# Matching side chains to the surface of an HPt domain

The target, an HPt domain-containing protein from Reichenbachiella, poses a problem of mixed chemistry. Its helices present aromatic and aliphatic side chains among acids and bases, so a partner must cover nonpolar surface while accommodating the charges around it. Here a 71-residue helical minibinder is edited in successive trials, each compared with the baseline, the best design so far. All structures and binding effects are model predictions, not experimental results.

Target sequence: MINFNYLNEVFSGDAQLIDDVLDIYISEYPEFEARFANCMARREMEEISKMAHKWQFTAKVLGLVELKNDLIQLQDYANLTFHETDQLTTKVLGQVKEAFGQLLTHRTAS

Starting binder: MRREREAYYRKLKRRRERAKRFVASIRAKGLTGELARDGIAQAQIIADENLRRMRELEADPASYERLSKFQ

The predicted pose of the binder on its target:
Amino acid sequence: MINFNYLNEVFSGDAQLIDDVLDIYISEYPEFEARFANCMARREMEEISKMAHKWQFTAKVLGLVELKNDLIQLQDYANLTFHETDQLTTKVLGQVKEAFGQLLTHRTAS
Amino acid sequence: MRREREAYYRKLKRRRERAKRFVASIRAKGLTGELARDGIAQAQIIADENLRRMRELEADPASYERLSKFQ
């Protein structure tokens, strides 16, 4: 899922820079997941769009192309039906949870 | 409640400091290009958000409950 070869290319193999950016994301993730799920339940789509915009960049840096594209689509929720929005937000939460698990595994191995 | 609020404040401060250090490191190493700019922009957003929460908590300790709800 996370493309560690891509991270090495982006940061010219600087292990400390890579660790620093991953630490940022790991510390932000639990609050993001909880807030996103709460906004889904409350149908606060403007807040969901703001969170998607913020995490679109995280997905891009991590090389998570599918997650990045889904986050972009979610920001354009006016073009989605209620059902499509529900499916997409659920999919996004799953992808973020999986990415976070990979970050924790990688950090422990490092 | 006071211990938890103080711990949350330190967490916000740590998050902000991490983000600022990352930006400084990218700039010091001379990394450029779209992804370097995107990384800086995102880290600055994170730093600003955590600073805003720190300022809010400093101004009104009762804000702790609302700010930390999803901690």

## 1. R53K

R53K is predicted to be neutral and is not kept. Lysine preserves the salt bridge to target E31 and avoids arginine's close approach to the like-charged target R35. Either base appears adequate at this position on the binder's second helix.

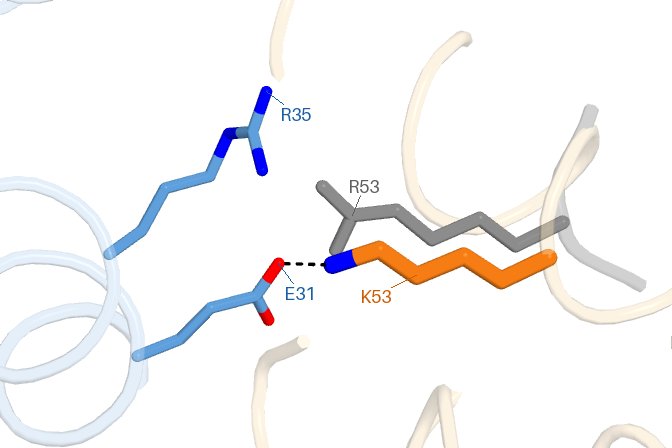
R53K beside target E31 and R35, with the old side chain gray, the new one orange and target residues blue. Only one of the repeated predictions is pictured each time, with dashes for its possible hydrogen bonds; a bond that most other predictions lack is treated as absent in the text.

## 2. F70M

F70M scores below the baseline and is dropped. Near the binder's C terminus, phenylalanine lies against target A34, R35 and N38, whereas methionine holds only R35. A flat ring probably covers this patch better than a flexible chain.

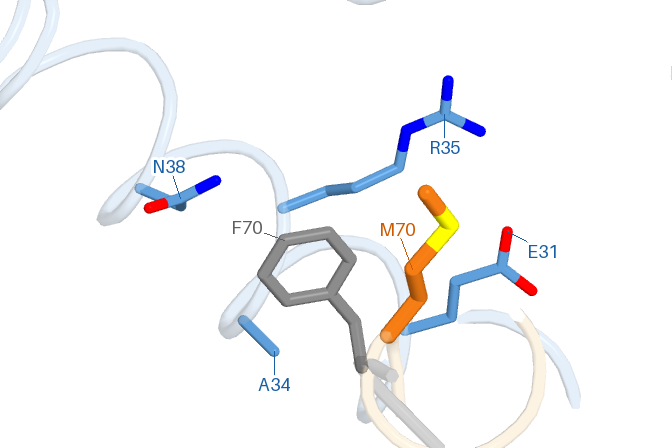
F70M with target E31, A34, R35 and N38.

## 3. G39A

G39A gives a large predicted gain and becomes the baseline. Glycine, in the second helix, has no steady contact, and alanine only grazes target F11, Y25 and V61, although binder I45 now meets target F57. Such light contact hardly explains the gain; alanine may also stabilize the helix.

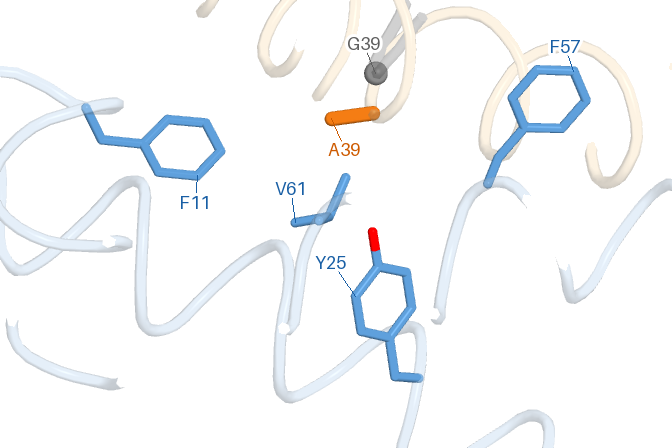
G39A among target F11, Y25, F57 and V61.

## 4. F22W and F70H

Together, F22W and F70H bring a large predicted loss and are discarded. On the first helix, tryptophan retains phenylalanine's contacts with target L17, D20, V21 and I24, adding F11 and a hydrogen bond to the L17 backbone. Histidine exchanges target N38 for E31. The added contacts do not rescue the pair, and neither edit can be blamed individually.

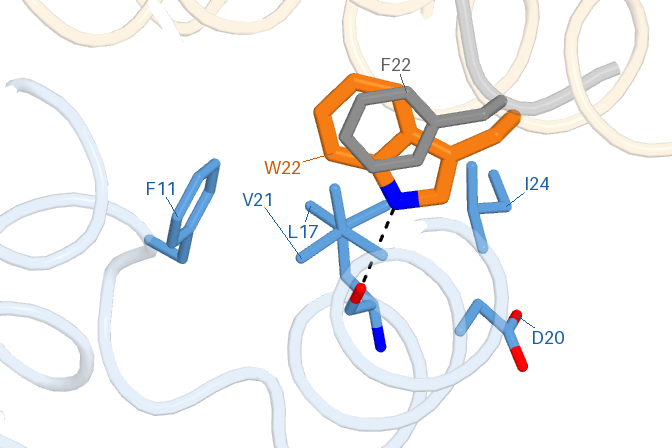
F22W with target F11, L17, D20, V21 and I24.

## 5. F22H

F22H is predicted to be deleterious, so phenylalanine stays. Histidine touches the same target residues, L17, D20, V21 and I24. The likely difference is chemical: a smaller, polar ring is a poorer partner for a largely aliphatic patch.

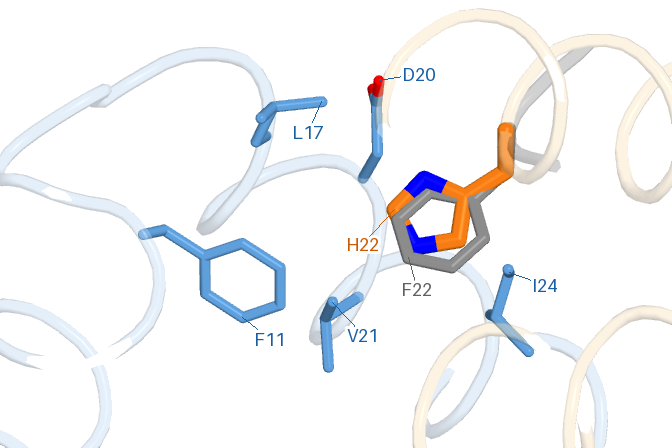
F22H against target F11, L17, D20, V21 and I24.

## 6. R15I

R15I scores far below the baseline and is set aside. Arginine reaches from the first helix to form a salt bridge with target E31; isoleucine merely rests on target S27. Binder R18 also loses its hydrogen bond to that serine. This acidic stretch seems to favor a long, positive side chain.

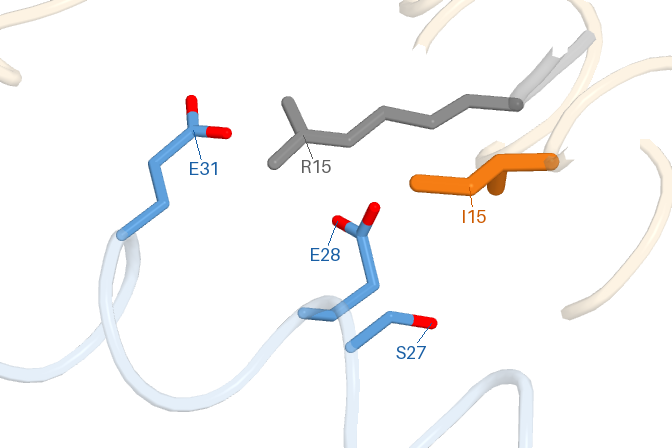
R15I near target S27, E28 and E31.

## 7. L31I

L31I leaves the prediction essentially unchanged and is not adopted. In the loop between the first two binder helices, leucine brushes target F11, S12 and L17, while isoleucine settles against F11. Binder F22 meanwhile loses contact with target D20, so the firmer local packing comes with no net benefit.

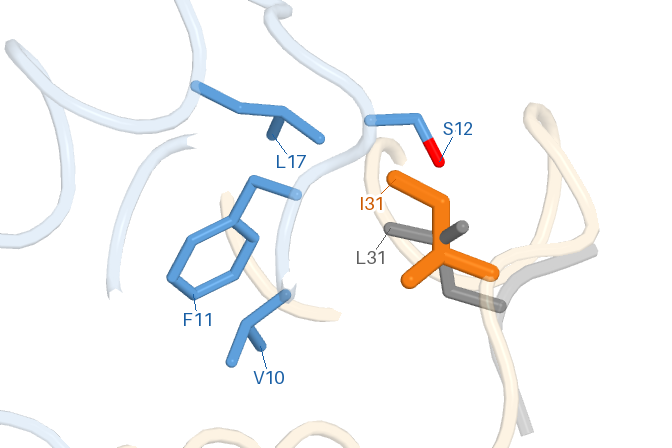
L31I beside target V10, F11, S12 and L17.

## 8. F70Y

F70Y scores level with the baseline, which keeps phenylalanine. Tyrosine covers the same target A34, R35 and N38 and adds a hydrogen bond to N38. That bond may do little more than replace the ones both groups make with water.

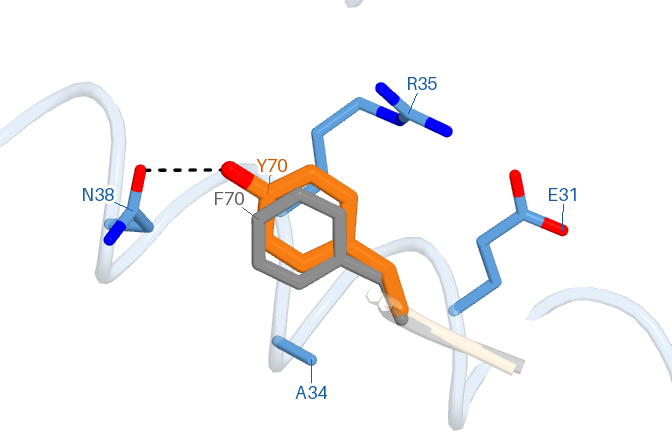
F70Y with target E31, A34, R35 and N38.

## 9. Q42F

Q42F is predicted to be beneficial and is carried forward. In the middle of the second helix, glutamine contacts target Y25, K54 and F57 and hydrogen-bonds to T58. Phenylalanine gives up F57 and that bond but spans target I24, Y25, E28, K54 and W55, while binder A39 closes onto target F11. Broader nonpolar burial plausibly outweighs the lost bond.

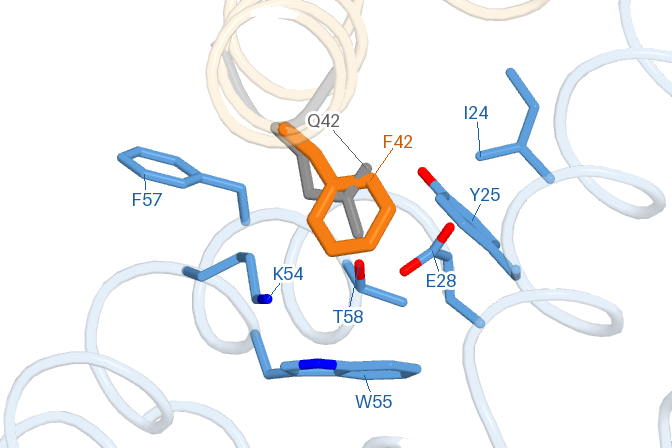
Q42F among target I24, Y25, E28, K54, W55, F57 and T58.

## 10. I26L and F42E

The combination of I26L and F42E produces a large predicted loss and is not retained. Leucine touches target F11 as isoleucine does. Glutamate hydrogen-bonds to target Y25 and T58 but abandons I24, E28, K54 and W55. Burying a charge among aromatic residues is the likelier cost, though the edits are not separated.

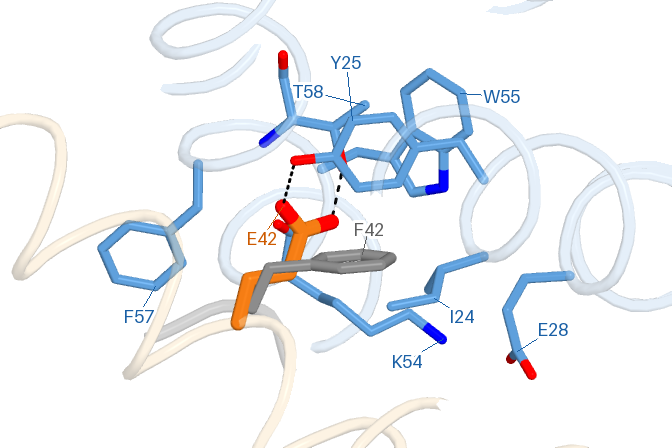
F42E with target I24, Y25, E28, K54, W55, F57 and T58.

## 11. A39M and F70Q

With A39M and F70Q, the design scores far below the baseline, and both are dropped. Methionine extends beyond target F11 to V61, while glutamine leaves target A34 and N38 and scarcely reaches R35. Crowding at binder position 39, loss of the ring at 70, or both could be responsible.

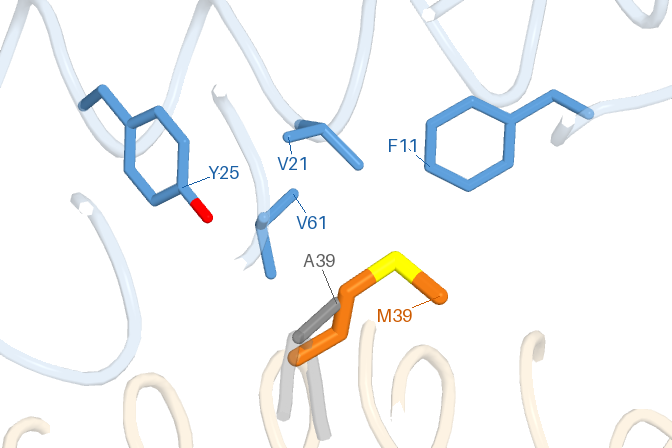
A39M with target F11, V21, Y25 and V61.

## 12. L35G and F70Y

L35G with F70Y yields a predicted gain, and both enter the baseline. Leucine, early in the second helix, rests on target Y6, V10 and K60; glycine leaves only faint contact in that region. Tyrosine again hydrogen-bonds to target N38, and elsewhere binder K29 packs against target D14 and binder F42 reaches target T58. Since F70Y alone was neutral earlier, removing leucine may let the helix seat better, but L35G is not tested by itself.

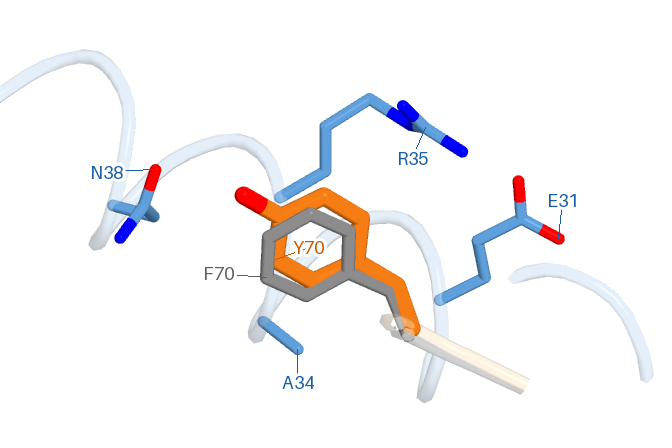
F70Y, made together with L35G, beside target E31, A34, R35 and N38.

## 13. D38L

D38L incurs a predicted loss, and aspartate remains. Both side chains lie against target F57 and K60, but only aspartate can form the salt bridge with K60. Nonpolar contact apparently cannot replace charge pairing at this point on the second helix.

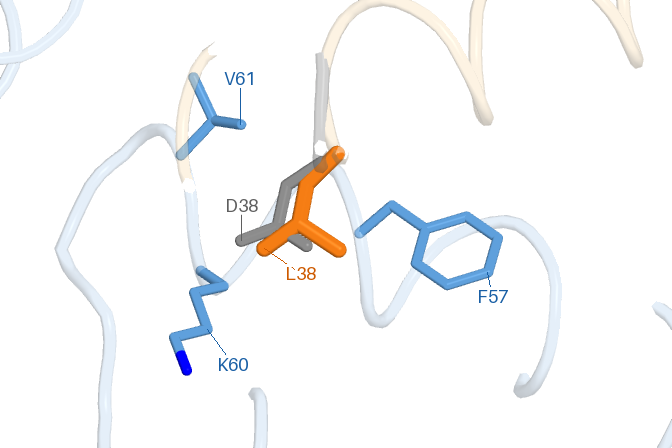
D38L next to target F57, K60 and V61.

## 14. I46A

I46A is predicted to make little difference and is not kept. Alanine retains target E28 but loses isoleucine's contact with target K54. Binder R15 and N50 gain polar interactions with that glutamate, which may compensate, although binder R18 and E34 lose theirs with target S27 and K60.

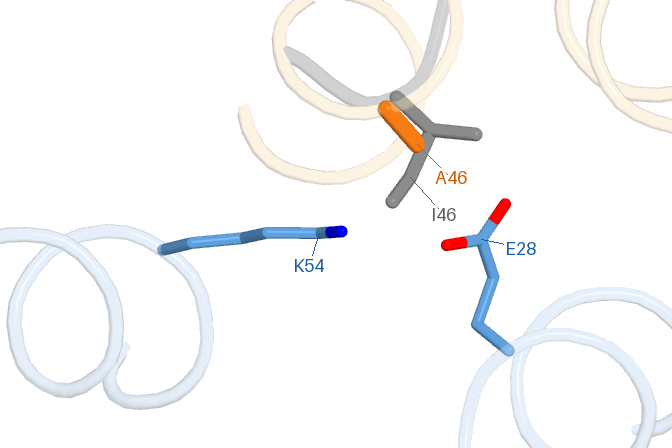
I46A with target E28 and K54.

## 15. F42V

F42V is predicted to be strongly deleterious and is discarded. Valine loses the ring's contacts with target I24, Y25, E28, K54, W55 and T58, touching F11, V21 and F57 instead. Binder R15 also loses its salt bridge to target E31. A short, branched side chain seems unable to fill the site, and the binder shifts.

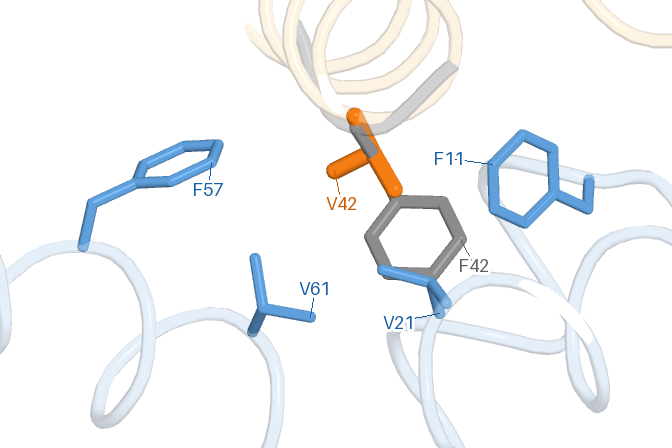
F42V with target F11, V21, F57 and V61, the old binder laid onto the new pose.

## 16. F42Q and Y70F

F42Q and Y70F together score on a par with the baseline, which stands. Glutamine contacts target Y25 and F57 and restores the hydrogen bond to T58; phenylalanine keeps the packing at binder position 70 without bonding to target N38. This tempers trial 9: with glycine at binder position 35, a ring at 42 appears dispensable if a long, uncharged side chain replaces it.

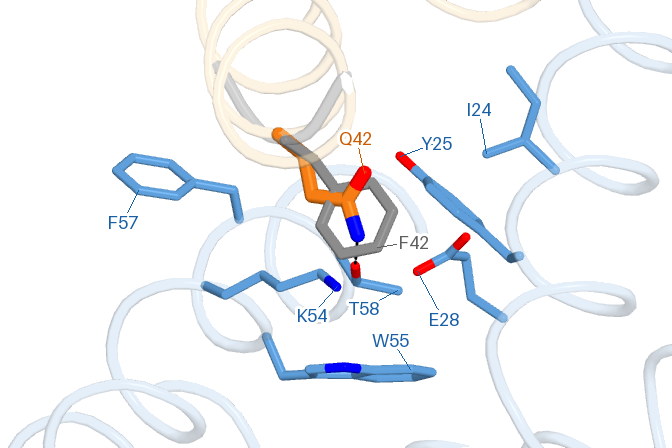
F42Q among target I24, Y25, E28, K54, W55, F57 and T58.

## 17. A39L and Y70Q

A39L paired with Y70Q leads to a large predicted loss, and neither is adopted. Leucine reaches past target F11 to V21 and V61, while glutamine forfeits tyrosine's packing and hydrogen bond, only brushing target R35. As in trial 11, added bulk at binder position 39 cannot be separated from loss of the ring at 70.

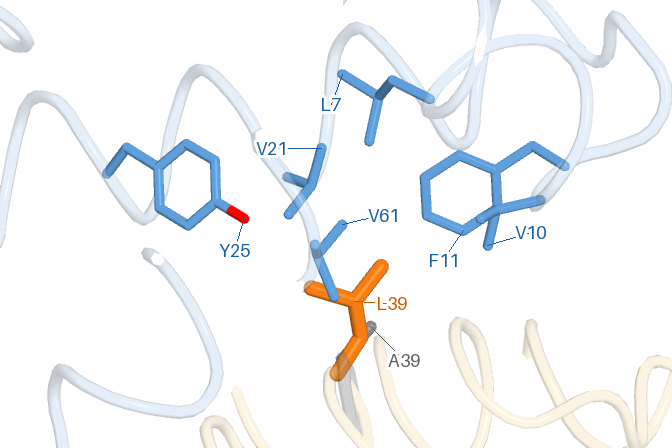
A39L with target L7, V10, F11, V21, Y25 and V61.

## 18. A36Y

A36Y scores below the baseline and is left out. Alanine just touches target V10, whereas tyrosine hydrogen-bonds to its backbone and packs against target F11. Binder I26 and L31 both lose F11, suggesting that the new ring displaces existing packing.

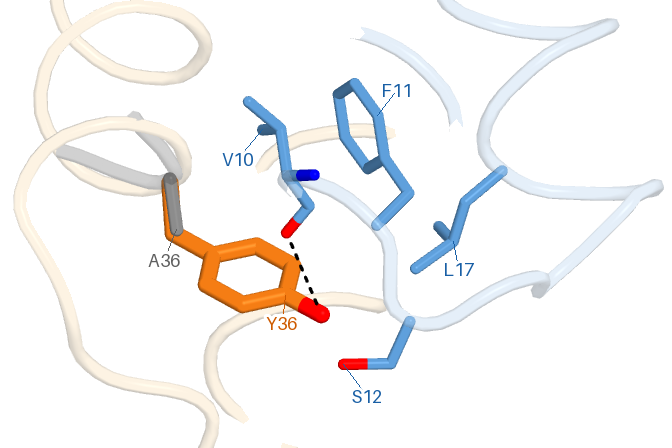
A36Y beside target V10, F11, S12 and L17.

## The resulting design

The best design is the baseline from trial 12, carrying L35G, G39A, Q42F and F70Y. It scores far above the start, and its interface is predicted with confidence.

Final binder: MRREREAYYRKLKRRRERAKRFVASIRAKGLTGEGARDAIAFAQIIADENLRRMRELEADPASYERLSKYQ

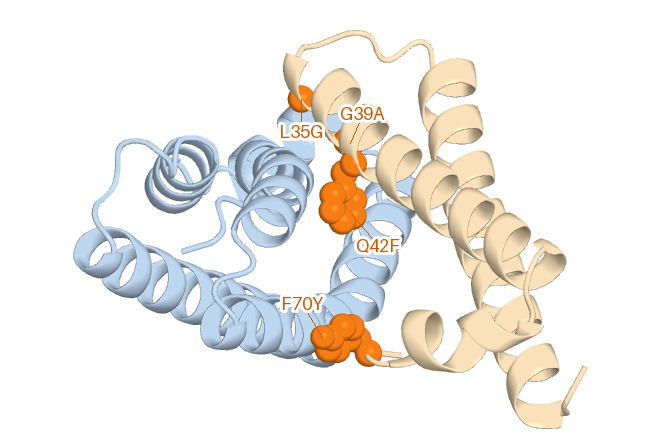
The whole final complex, with the target pale blue, the binder pale orange and side chains that differ from the start as orange spheres.

## What the target asks of a binder

The predictions favor a nonpolar center: phenylalanine at binder position 22 over target F11, L17, V21 and I24, and a long, uncharged side chain at 42 reaching target Y25 and T58, with phenylalanine preferred in one setting and glutamine comparable in another. Small residues suit the nearby helix face, with alanine at binder positions 36 and 39 and probably glycine at 35.

Around this center, the predictions favor complementary charges, notably binder R15 for target E31 and binder D38 for target K60. Phenylalanine or tyrosine at binder position 70 covers target A34, R35 and N38. Binder positions 31, 46 and 53 tolerate the substitutions tried.

They disfavor nonpolar replacements for R15 or D38, histidine at 22, valine at 42, methionine at 70 and tyrosine at 36. Glutamate at 42, bulk at 39 and glutamine at 70 are also suspect, though each appears only alongside another edit. Additional contacts alone are a poor guide to predicted binding at this site.